# Antibody Fv edits against the transcriptional regulatory protein SrrA

Target, SrrA (residues unprefixed): MTVTAAGQVVSLTVREFEILALLMSNPQKVFTRAQLYEEVWGEEFFGDDNTVNVHVSNLRSKLNRACGTEYIKTVWGIGFKMNEL

Starting Fv (heavy chain H:, light chain L:, each numbered sequentially): VH: EVQLVESGGDLVKPGGSLKLSCAASGFTSSNPWMSWVRQTPDKRLEWVATILYSGSNTYYPDTVKGRFTISRDNAKNTLYLQMSSLKSEDTAMYYCTRGLPGDIFLRRLMYYWGQGTSVTVSS VL: NIMMTQSPSSLAVSAGEKVTMNCKSSQSLLLKILGKNFLAWYQQKPGQSPKLLIYWASNRASGVPDRFTGSGSGTDFTLTISSVQTEDLAVYYCHQNGFFYTYTFGGGTKLEIK

The two are predicted to dock like this:
């Protein structure tokens, strides 16, 4: 999956793309790990799975490396949202 | 093979309540978004509600927010719409919809449609 | 609050003719970072439920004949039927499909066959 961010082509896995797409679809919403997991994986979230954190970290790294811009904000104790850009 | 079958439409008086059901069958995988869409007598289509897989994420237009509640029972493969404080402008054919498997944008498409159930709000 | 406006509201043509109908949105449906226009077209034949024809502005859904073509980007979109057949008698709706957890349909274009 590829996207264009700030004129740069970025290659994403399917899960990274879906996380980005979900965050962008409601940029003001803070998504909890459970919400991201259940929407993207289509399965019930059990609360102790680190899967979302790993995929968000990878997505964040790829966007930062390509664009030098922090597109994703961590809202500590709550979840993730799009950064205002 | 894939089917969505709505039921529960009726004639109700203004201010009344009604609960619609949508039975889903023939789906083999994925966790699509499900929605209710209504078609008014003038043939206009209006989105009414959307629910995500877990049932904890629901979305409504302002026209029905606070009066309608979408819910789902994944064990029964059934979608519900609880309607209250019904108005004459709620008169419509109510359709249940479901997305395609695939990426998140395919899962939010209104691809599968039931046959609809008719709701009439009249004094 | 994305408004969708369709034109014309109705038209009548002979079988074999080319038909063009338009849909305009009040906001751009092009999400530049994804390169996608979040616009769909639906066909509703008399007595039937709506059926998806086109998604992402120009992608034909499975089983949709080649005579149906979606085009346009941003705020202006077109559905074209290159050679209308009698079974194409229907109302056609455009639909913005999922910005900010909202969905909006156009008012429809009714196609009649002379």
């Amino acid at each position: 999956m590829t996207v264009t961010a700030a004129g740069q082509v970025v290659s994403l896995t399917v899960r990274e793309f879906e996380i980005l797409a979900l965050l962008m679809s409601n940029p003001q919403k803070v998504f909890t790990r459970a919400q991201l997991y259940e929407e993207v994986w289509g399965e019930e979230f059990f609360g102790d799975d680190n899967t979302v954190n790993v995929h968000v970290s990878n997505l964040r790294s790829k966007l930062n490396r390509a664009c030098g811009t922090e597109y994703i904000k961590t809202v500590w104790g709550i979840g993730f949202k799009m950064n205002e850009l | 093979e894939v089917q969505l079958v709505e039921s529960g439409g009726d004639l109700v008086k203004p201010g009344g309540s009604l609960k619609l059901s949508c039975a889903a069958s023939g789906f083999t995988s994925s966790n699509p978004w499900m929605s209710w869409v209504r078609q008014t007598p003038d043939k206009r289509l209006e989105w009414v509600a959307t629910i995500l897989y877990s049932g904890s994420n629901t979305y409504y237009p302002d026209t029905v927010k606070g009066r309608f509640t979408i819910s789902r029972d994944n064990a029964k493969n059934t979608l519900y719409l609880q309607m209250s404080s019904l108005k004459s402008e709620d008169t419509a054919m109510y359709y249940c919809t479901r997305g395609l498997p695939g990426d998140i944008f395919l899962r939010r498409l209104m691809y599968y449609w039931g046959q609809g159930t008719s709701v009439t709000v009249s004094s | 609050n994305i408004m969708m406006t369709q034109s014309p509201s109705s038209l009548a043509v002979s079988a074999g003719e080319k038909v063009t109908m338009n849909c305009k949105s009040s906001q751009s449906l092009l999400l530049k970072i994804l390169g996608k226009n979040f616009l769909a077209w639906y066909q509703q034949k008399p007595g039937q439920s709506p059926k998806l024809l086109i998604y992402w502005a120009s992608n034909r859904a499975s089983g949709v004949p080649d005579r149906f073509t979606g085009s346009g980007s941003g705020t202006d979109f077109t559905l074209t039927i290159s050679s209308v057949q009698t079974e194409d008698l229907a109302v056609y709706y455009c639909h913005q499909n999922g910005f900010f957890y909202t969905y909006t349909f156009g008012g429809g274009t009714k196609l009649e066959i002379k």

All structures and outcomes here were computed, and none was checked by experiment.

## H: tryptophan 33 to serine, H: tyrosine 53 to tryptophan

The model suggested that these edits left affinity where it was. H:Ser33 gave up the packing of H:Trp33 against Glu39, while H:Trp53 kept the tyrosine's contact with Glu43 and also reached Glu44. A loss and a gain may have cancelled. The starting design remained the current lead.

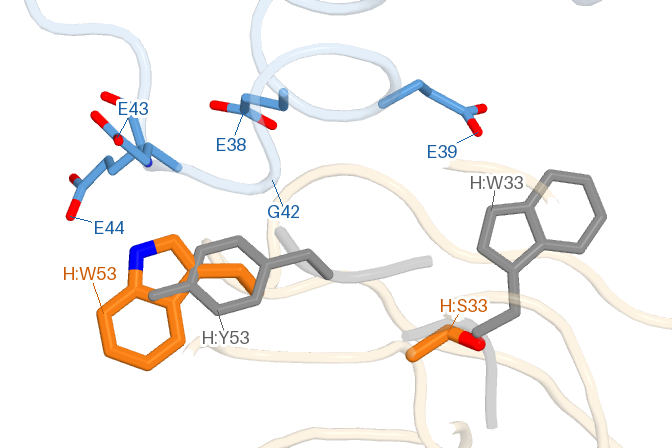
The edits to H:Ser33 and H:Trp53, with old side chains gray, new ones orange, and target Glu38, Glu39, Gly42, Glu43 and Glu44 blue. Each close-up shows one of several predicted models, with close polar atoms joined by dashes; some don't hold up in repeat predictions, and the text doesn't count them.

## H: phenylalanine 105 to tyrosine

With this edit, predicted affinity diminished relative to the current lead. H:Phe105 had rested against Phe17 and Ala21 on a target helix, whereas the mutant could not be placed reliably. That nonpolar patch may offer a hydroxyl nothing to replace the water it must shed.

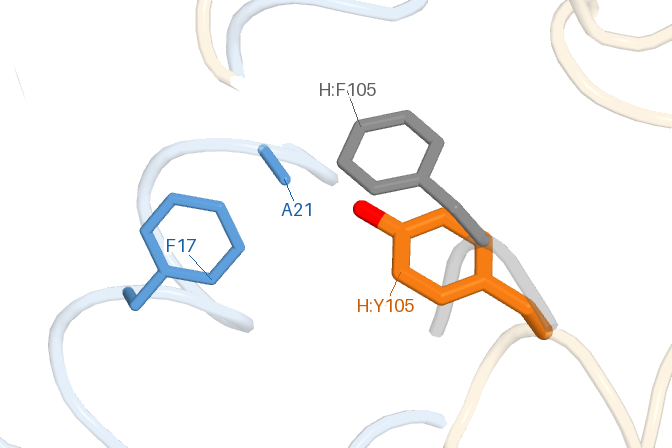
The edit to H:Tyr105 beside Phe17 and Ala21.

## H: glycine 102 to alanine, L: glycine 98 to aspartate

This mutant was predicted to lose affinity. Neither glycine had made a stable target contact, and the new complex was uncertain, so the contacts offered no explanation. Replacing glycine restricts the backbone, which might have altered a loop's shape.

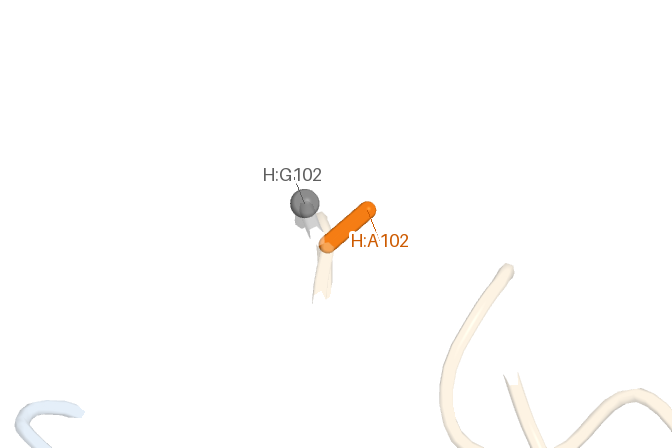
The edit to H:Ala102, with no target residue near enough to draw.

## L: phenylalanine 100 to serine

For this edit, the prediction was essentially unchanged binding. L:Phe100 had lain against Ser25 and Pro27, with a main-chain hydrogen bond to Ser25. L:Ser100 lost the packing but still bonded to the Ser25 backbone, suggesting that the ring was dispensable. The current lead stayed as it was.

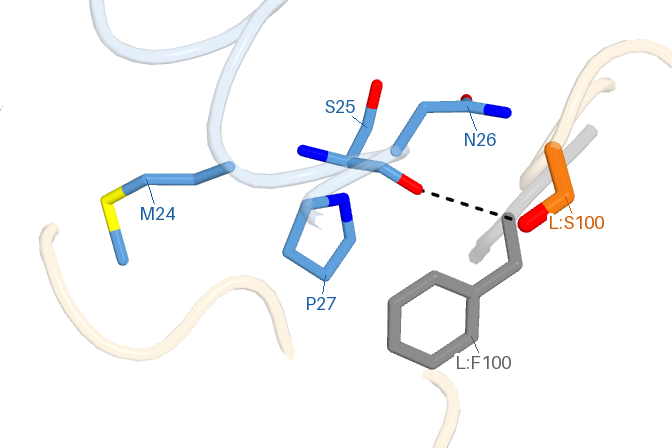
The edit to L:Ser100 beside Met24, Ser25, Asn26 and Pro27.

## H: aspartate 103 to glycine

Following this edit, the complex showed improved predicted binding, and the mutant became the current lead. Both aspartate and glycine only grazed Glu18. Nearby, L:Ile33 took over from H:Phe105 in contacting Phe17. Removing a carboxylate near Glu18 may have eased repulsion, or glycine may have let the loop settle differently. No new contact at the edited position explained the gain.

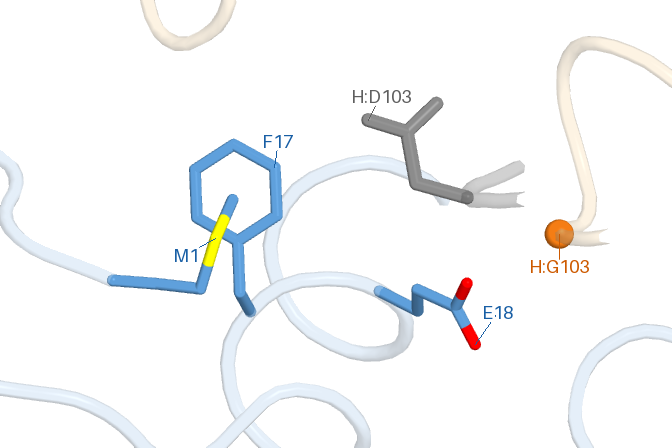
The edit to H:Gly103 near Met1, Phe17 and Glu18.

## H: serine 54 to aspartate, H: arginine 107 to threonine

When these edits were put into the binder, predicted affinity fell sharply. H:Ser54 had hydrogen-bonded to Glu38 and touched Glu44, while H:Arg107 had bonded to the backbone of Glu39 and Val40. The mutant found no convincing binding position. Adding a negative charge and removing a positive one probably suited this acidic stretch poorly, though the edits' shares could not be separated.

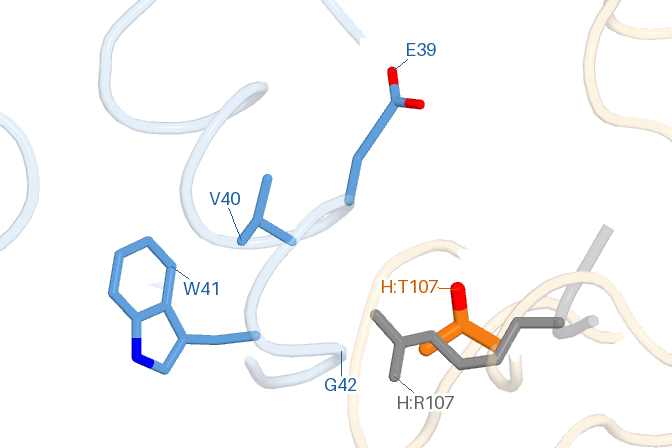
The edit to H:Thr107 beside Glu39, Val40, Trp41 and Gly42.

## L: tyrosine 101 to phenylalanine

The model suggested that this edit left affinity far lower than before. L:Tyr101 had packed against Lys29, Phe31 and Glu39 and hydrogen-bonded to Glu39. Phenylalanine merely brushed Leu22, Ser25, Asn26 and Phe31, and the salt bridge from H:Arg108 to Glu39 also disappeared. The hydroxyl appeared to help organize the polar contacts around that glutamate.

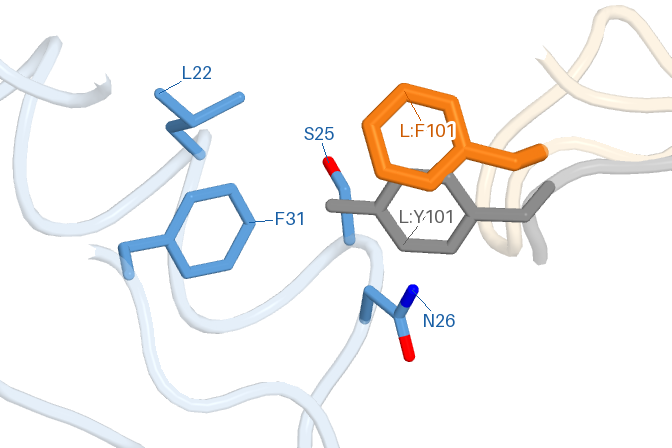
The edit to L:Phe101 near Leu22, Ser25, Asn26 and Phe31, with the old binder overlaid on the new pose.

## H: isoleucine 104 to serine, H: phenylalanine 105 to arginine

With this pair, predicted affinity was greatly diminished. H:Ile104 had nestled against Glu18, Leu22 and Val40, and H:Phe105 against Ala21. No dependable complex emerged for the mutant. Despite the neighboring glutamate, this helical surface seemed to need hydrophobic side chains.

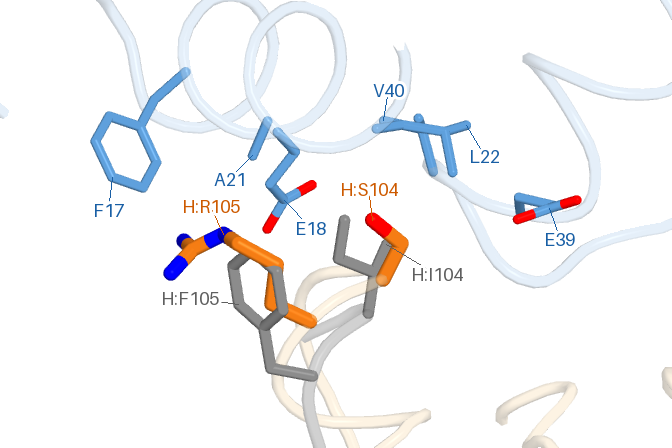
The edits to H:Ser104 and H:Arg105 near Phe17, Glu18, Ala21, Leu22 and Val40.

## H: isoleucine 104 to methionine, H: leucine 106 to isoleucine

This mutant gained predicted affinity and became the current lead. H:Met104 kept the contacts with Glu18, Leu22 and Val40 and extended to Glu39, while H: residue 106 made no lasting contact in either form. Elsewhere, hydrogen bonds formed from H:Tyr53 to Glu38 and from H:Asn57 to the Ala34 backbone, and H:Asn31 left Gly42. The longer, more flexible methionine plausibly fitted better between the helices, but neither edit was tested alone.

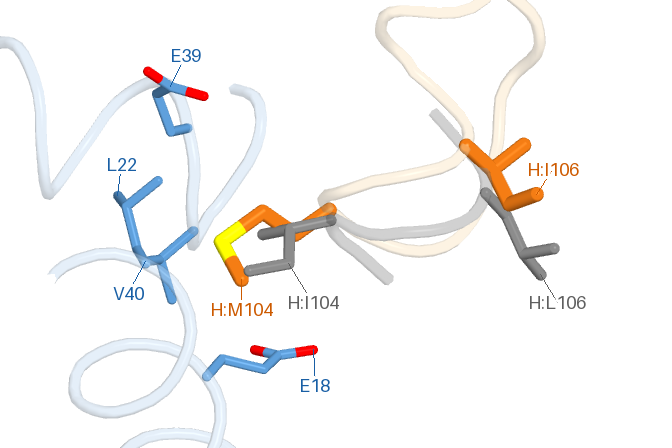
The edits to H:Met104 and H:Ile106, shown with Glu18, Leu22, Glu39 and Val40.

## H: leucine 52 to phenylalanine, H: serine 54 to arginine

For these edits, the prediction was weakened binding. H:Phe52 covered Glu38 and Glu39 as leucine had, and H:Arg54 exchanged the serine's backbone hydrogen bond to Glu38 for a salt bridge with Glu44. H:Tyr53 switched its hydrogen bond from Glu38 to Gly42, and H:Arg107 lost its bond to Val40. The new ion pair apparently did not repay the disturbance.

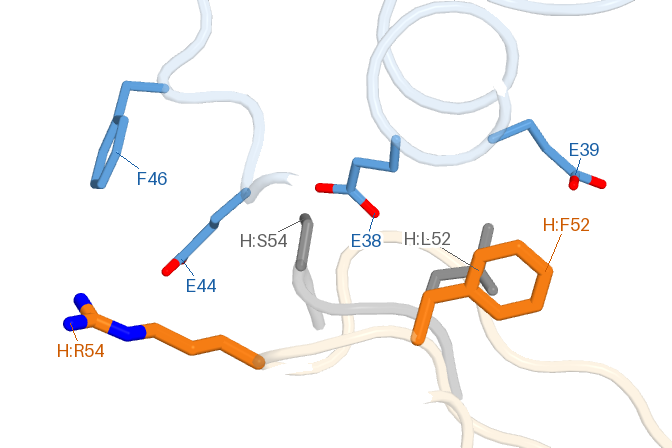
The edits to H:Phe52 and H:Arg54 beside Glu38, Glu39, Glu44 and Phe46.

## H: proline 32 to serine, L: tyrosine 101 to phenylalanine

Following these edits, the modelled complex showed impaired binding. H:Ser32 lost the proline's contact with Gly42, and H:Ser54 its backbone bond to Glu38. L:Tyr101 had packed only against Lys29 in the current lead, whereas L:Phe101 also met Leu22, Asn26, Phe31 and Glu39. Broader packing thus did not rescue the pair. Nor could a lost tyrosine hydrogen bond readily explain the result, since this lead showed none.

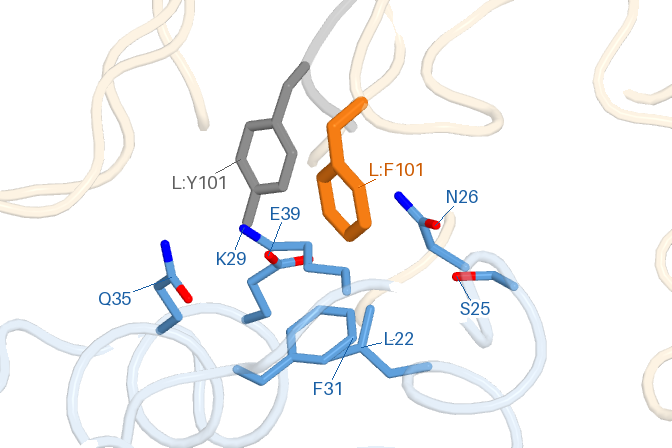
The edit to L:Phe101 among Leu22, Asn26, Lys29, Phe31 and Glu39.

## L: glycine 98 to aspartate, L: phenylalanine 100 to histidine

When these edits were introduced, predicted affinity held, and the current lead was retained. L:Asp98, like glycine, made no persistent contact. L:His100 settled against Asn26, which phenylalanine had only skimmed, and L:Phe99 gained packing on Leu22 and Ser25. Both edited positions appeared tolerant in this combination.

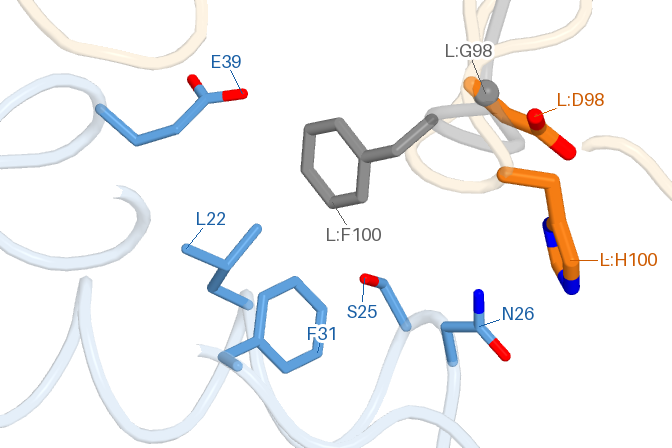
The edits to L:Asp98 and L:His100, shown with Leu22, Ser25, Asn26, Phe31 and Glu39.

## H: arginine 107 to proline, L: tyrosine 101 to phenylalanine

The model suggested that this pair left affinity lower than before. H:Arg107 had bonded to the backbone of Glu39 and Val40 and touched Gly42. Proline, which cannot donate hydrogen bonds, kept none of this. L:Phe101 added Leu22, Phe31 and Glu39 to the Lys29 contact, but the binder shifted and lost heavy-chain hydrogen bonds to Ala34, Gln35 and Glu38. Either edit could have contributed.

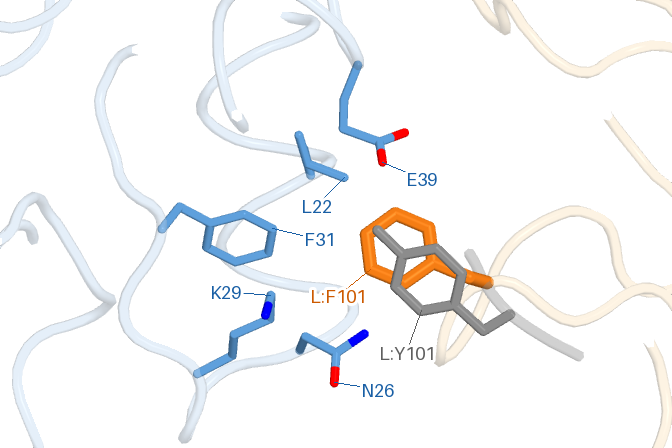
The edit to L:Phe101 near Leu22, Lys29, Phe31 and Glu39, with the old binder overlaid on the new pose.

## L: phenylalanine 99 to leucine, L: phenylalanine 100 to serine

With these edits, predicted affinity improved, and the mutant became the current lead. Both phenylalanines had made only glancing contact with Ser25 and Asn26. L:Leu99 packed against Ala21, Leu22 and Ser25 and formed a backbone hydrogen bond to Asn26, while L:Ser100 stayed peripheral. H:Phe105 also gained contact with Phe17 and Glu18. Because the serine edit alone had been neutral in the starting design, a closer fit of leucine against the helix was the likelier cause.

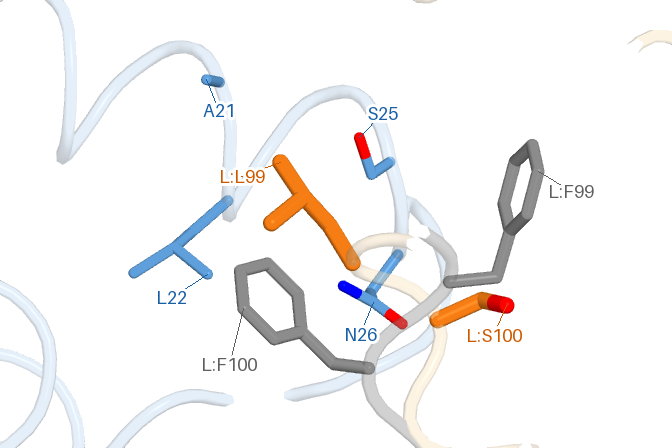
The edits to L:Leu99 and L:Ser100 beside Ala21, Leu22, Ser25 and Asn26, with the old binder overlaid on the new pose.

## L: isoleucine 33 to methionine, L: leucine 99 to alanine

This mutant suffered a large loss of predicted affinity. L:Ile33 had covered Val3, Phe17, Ala21 and Met24. Methionine kept Met24 but otherwise moved to Ala5, Leu20 and Tyr71, with a main-chain bond to Thr4. L:Ala99 reduced the leucine's contacts to a faint touch on Ser25, and H:Tyr53 lost Glu38 and Glu43. Together, the edits probably loosened the hydrophobic fit around Ala21.

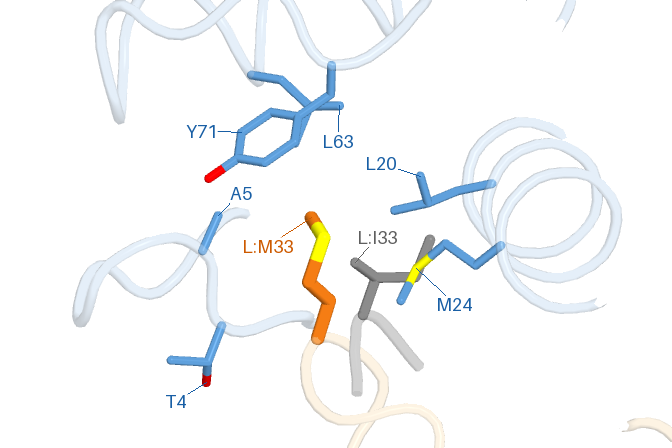
The edit to L:Met33 near Thr4, Ala5, Leu20, Met24 and Tyr71, with the old binder overlaid on the new pose.

## H: leucine 52 to alanine, H: tyrosine 53 to serine

For this pair, the prediction was weaker binding. H:Leu52 had lain against Glu38 and Glu39, and H:Tyr53 against Glu38, Glu43 and Glu44, with a backbone bond to Glu38. Neither smaller residue held a contact. Glutamate's methylene groups offer a packing surface, which presumably took larger side chains to reach.

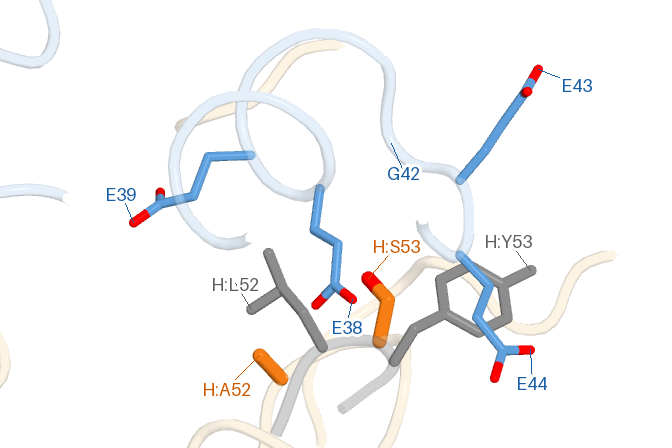
The edits to H:Ala52 and H:Ser53 near Glu38, Glu39, Gly42, Glu43 and Glu44.

## H: methionine 104 to arginine

Following this edit, predicted binding was severely impaired. H:Met104 had sat among Glu18, Leu22, Glu39 and Val40, and the mutant had no well-defined placement. Burying a charge against Leu22 and Val40 probably cost more than the flanking glutamates could return.

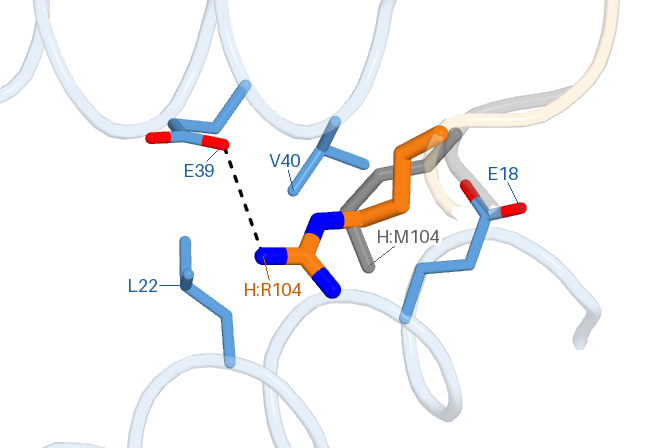
The edit to H:Arg104 among Glu18, Leu22, Glu39 and Val40.

## The final design and what SrrA wanted

The best design carried H:Gly103, H:Met104, H:Ile106, L:Leu99 and L:Ser100. It was predicted to bind far better than the start, with a confidently modelled interface.

Final Fv: VH: EVQLVESGGDLVKPGGSLKLSCAASGFTSSNPWMSWVRQTPDKRLEWVATILYSGSNTYYPDTVKGRFTISRDNAKNTLYLQMSSLKSEDTAMYYCTRGLPGGMFIRRLMYYWGQGTSVTVSS VL: NIMMTQSPSSLAVSAGEKVTMNCKSSQSLLLKILGKNFLAWYQQKPGQSPKLLIYWASNRASGVPDRFTGSGSGTDFTLTISSVQTEDLAVYYCHQNGLSYTYTFGGGTKLEIK

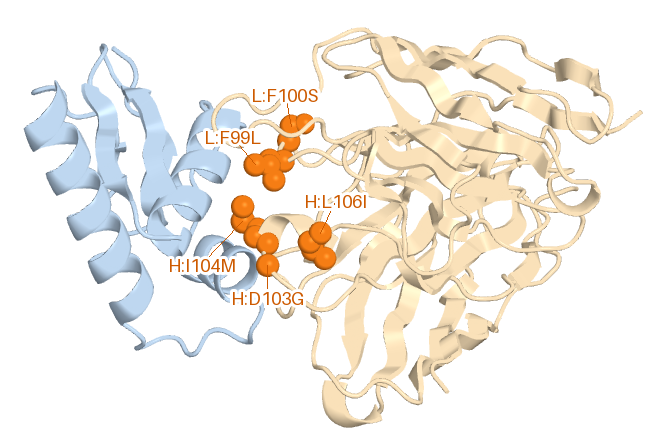
The final complex, with SrrA pale blue, the binder pale orange, and side chains that differ from the start as orange spheres.

The predictions favored hydrophobic cover for the helical surface around Phe17, Ala21, Leu22 and Val40, supplied by H:Met104, H:Phe105, L:Ile33 and L:Leu99. Along the acidic stretch from Glu38 to Glu44, they favored packing by H:Leu52 and H:Tyr53, a small neutral hydrogen-bonding residue at H:Ser54, and H:Arg107 donating to the backbone near the helix end. Glu39 was further held by a salt bridge from H:Arg108 and a hydrogen bond from L:Tyr101. Several of these preferences rested on paired edits, and H:Arg108 was never varied.

The predictions argued against polar or charged replacements for H:Met104 and H:Phe105, an acidic residue in place of H:Gly103, and trimming the side chains that packed closely. Every mutant that gave up H:Arg107 or the hydroxyl of L:Tyr101 was predicted to bind more weakly, even where new contacts formed.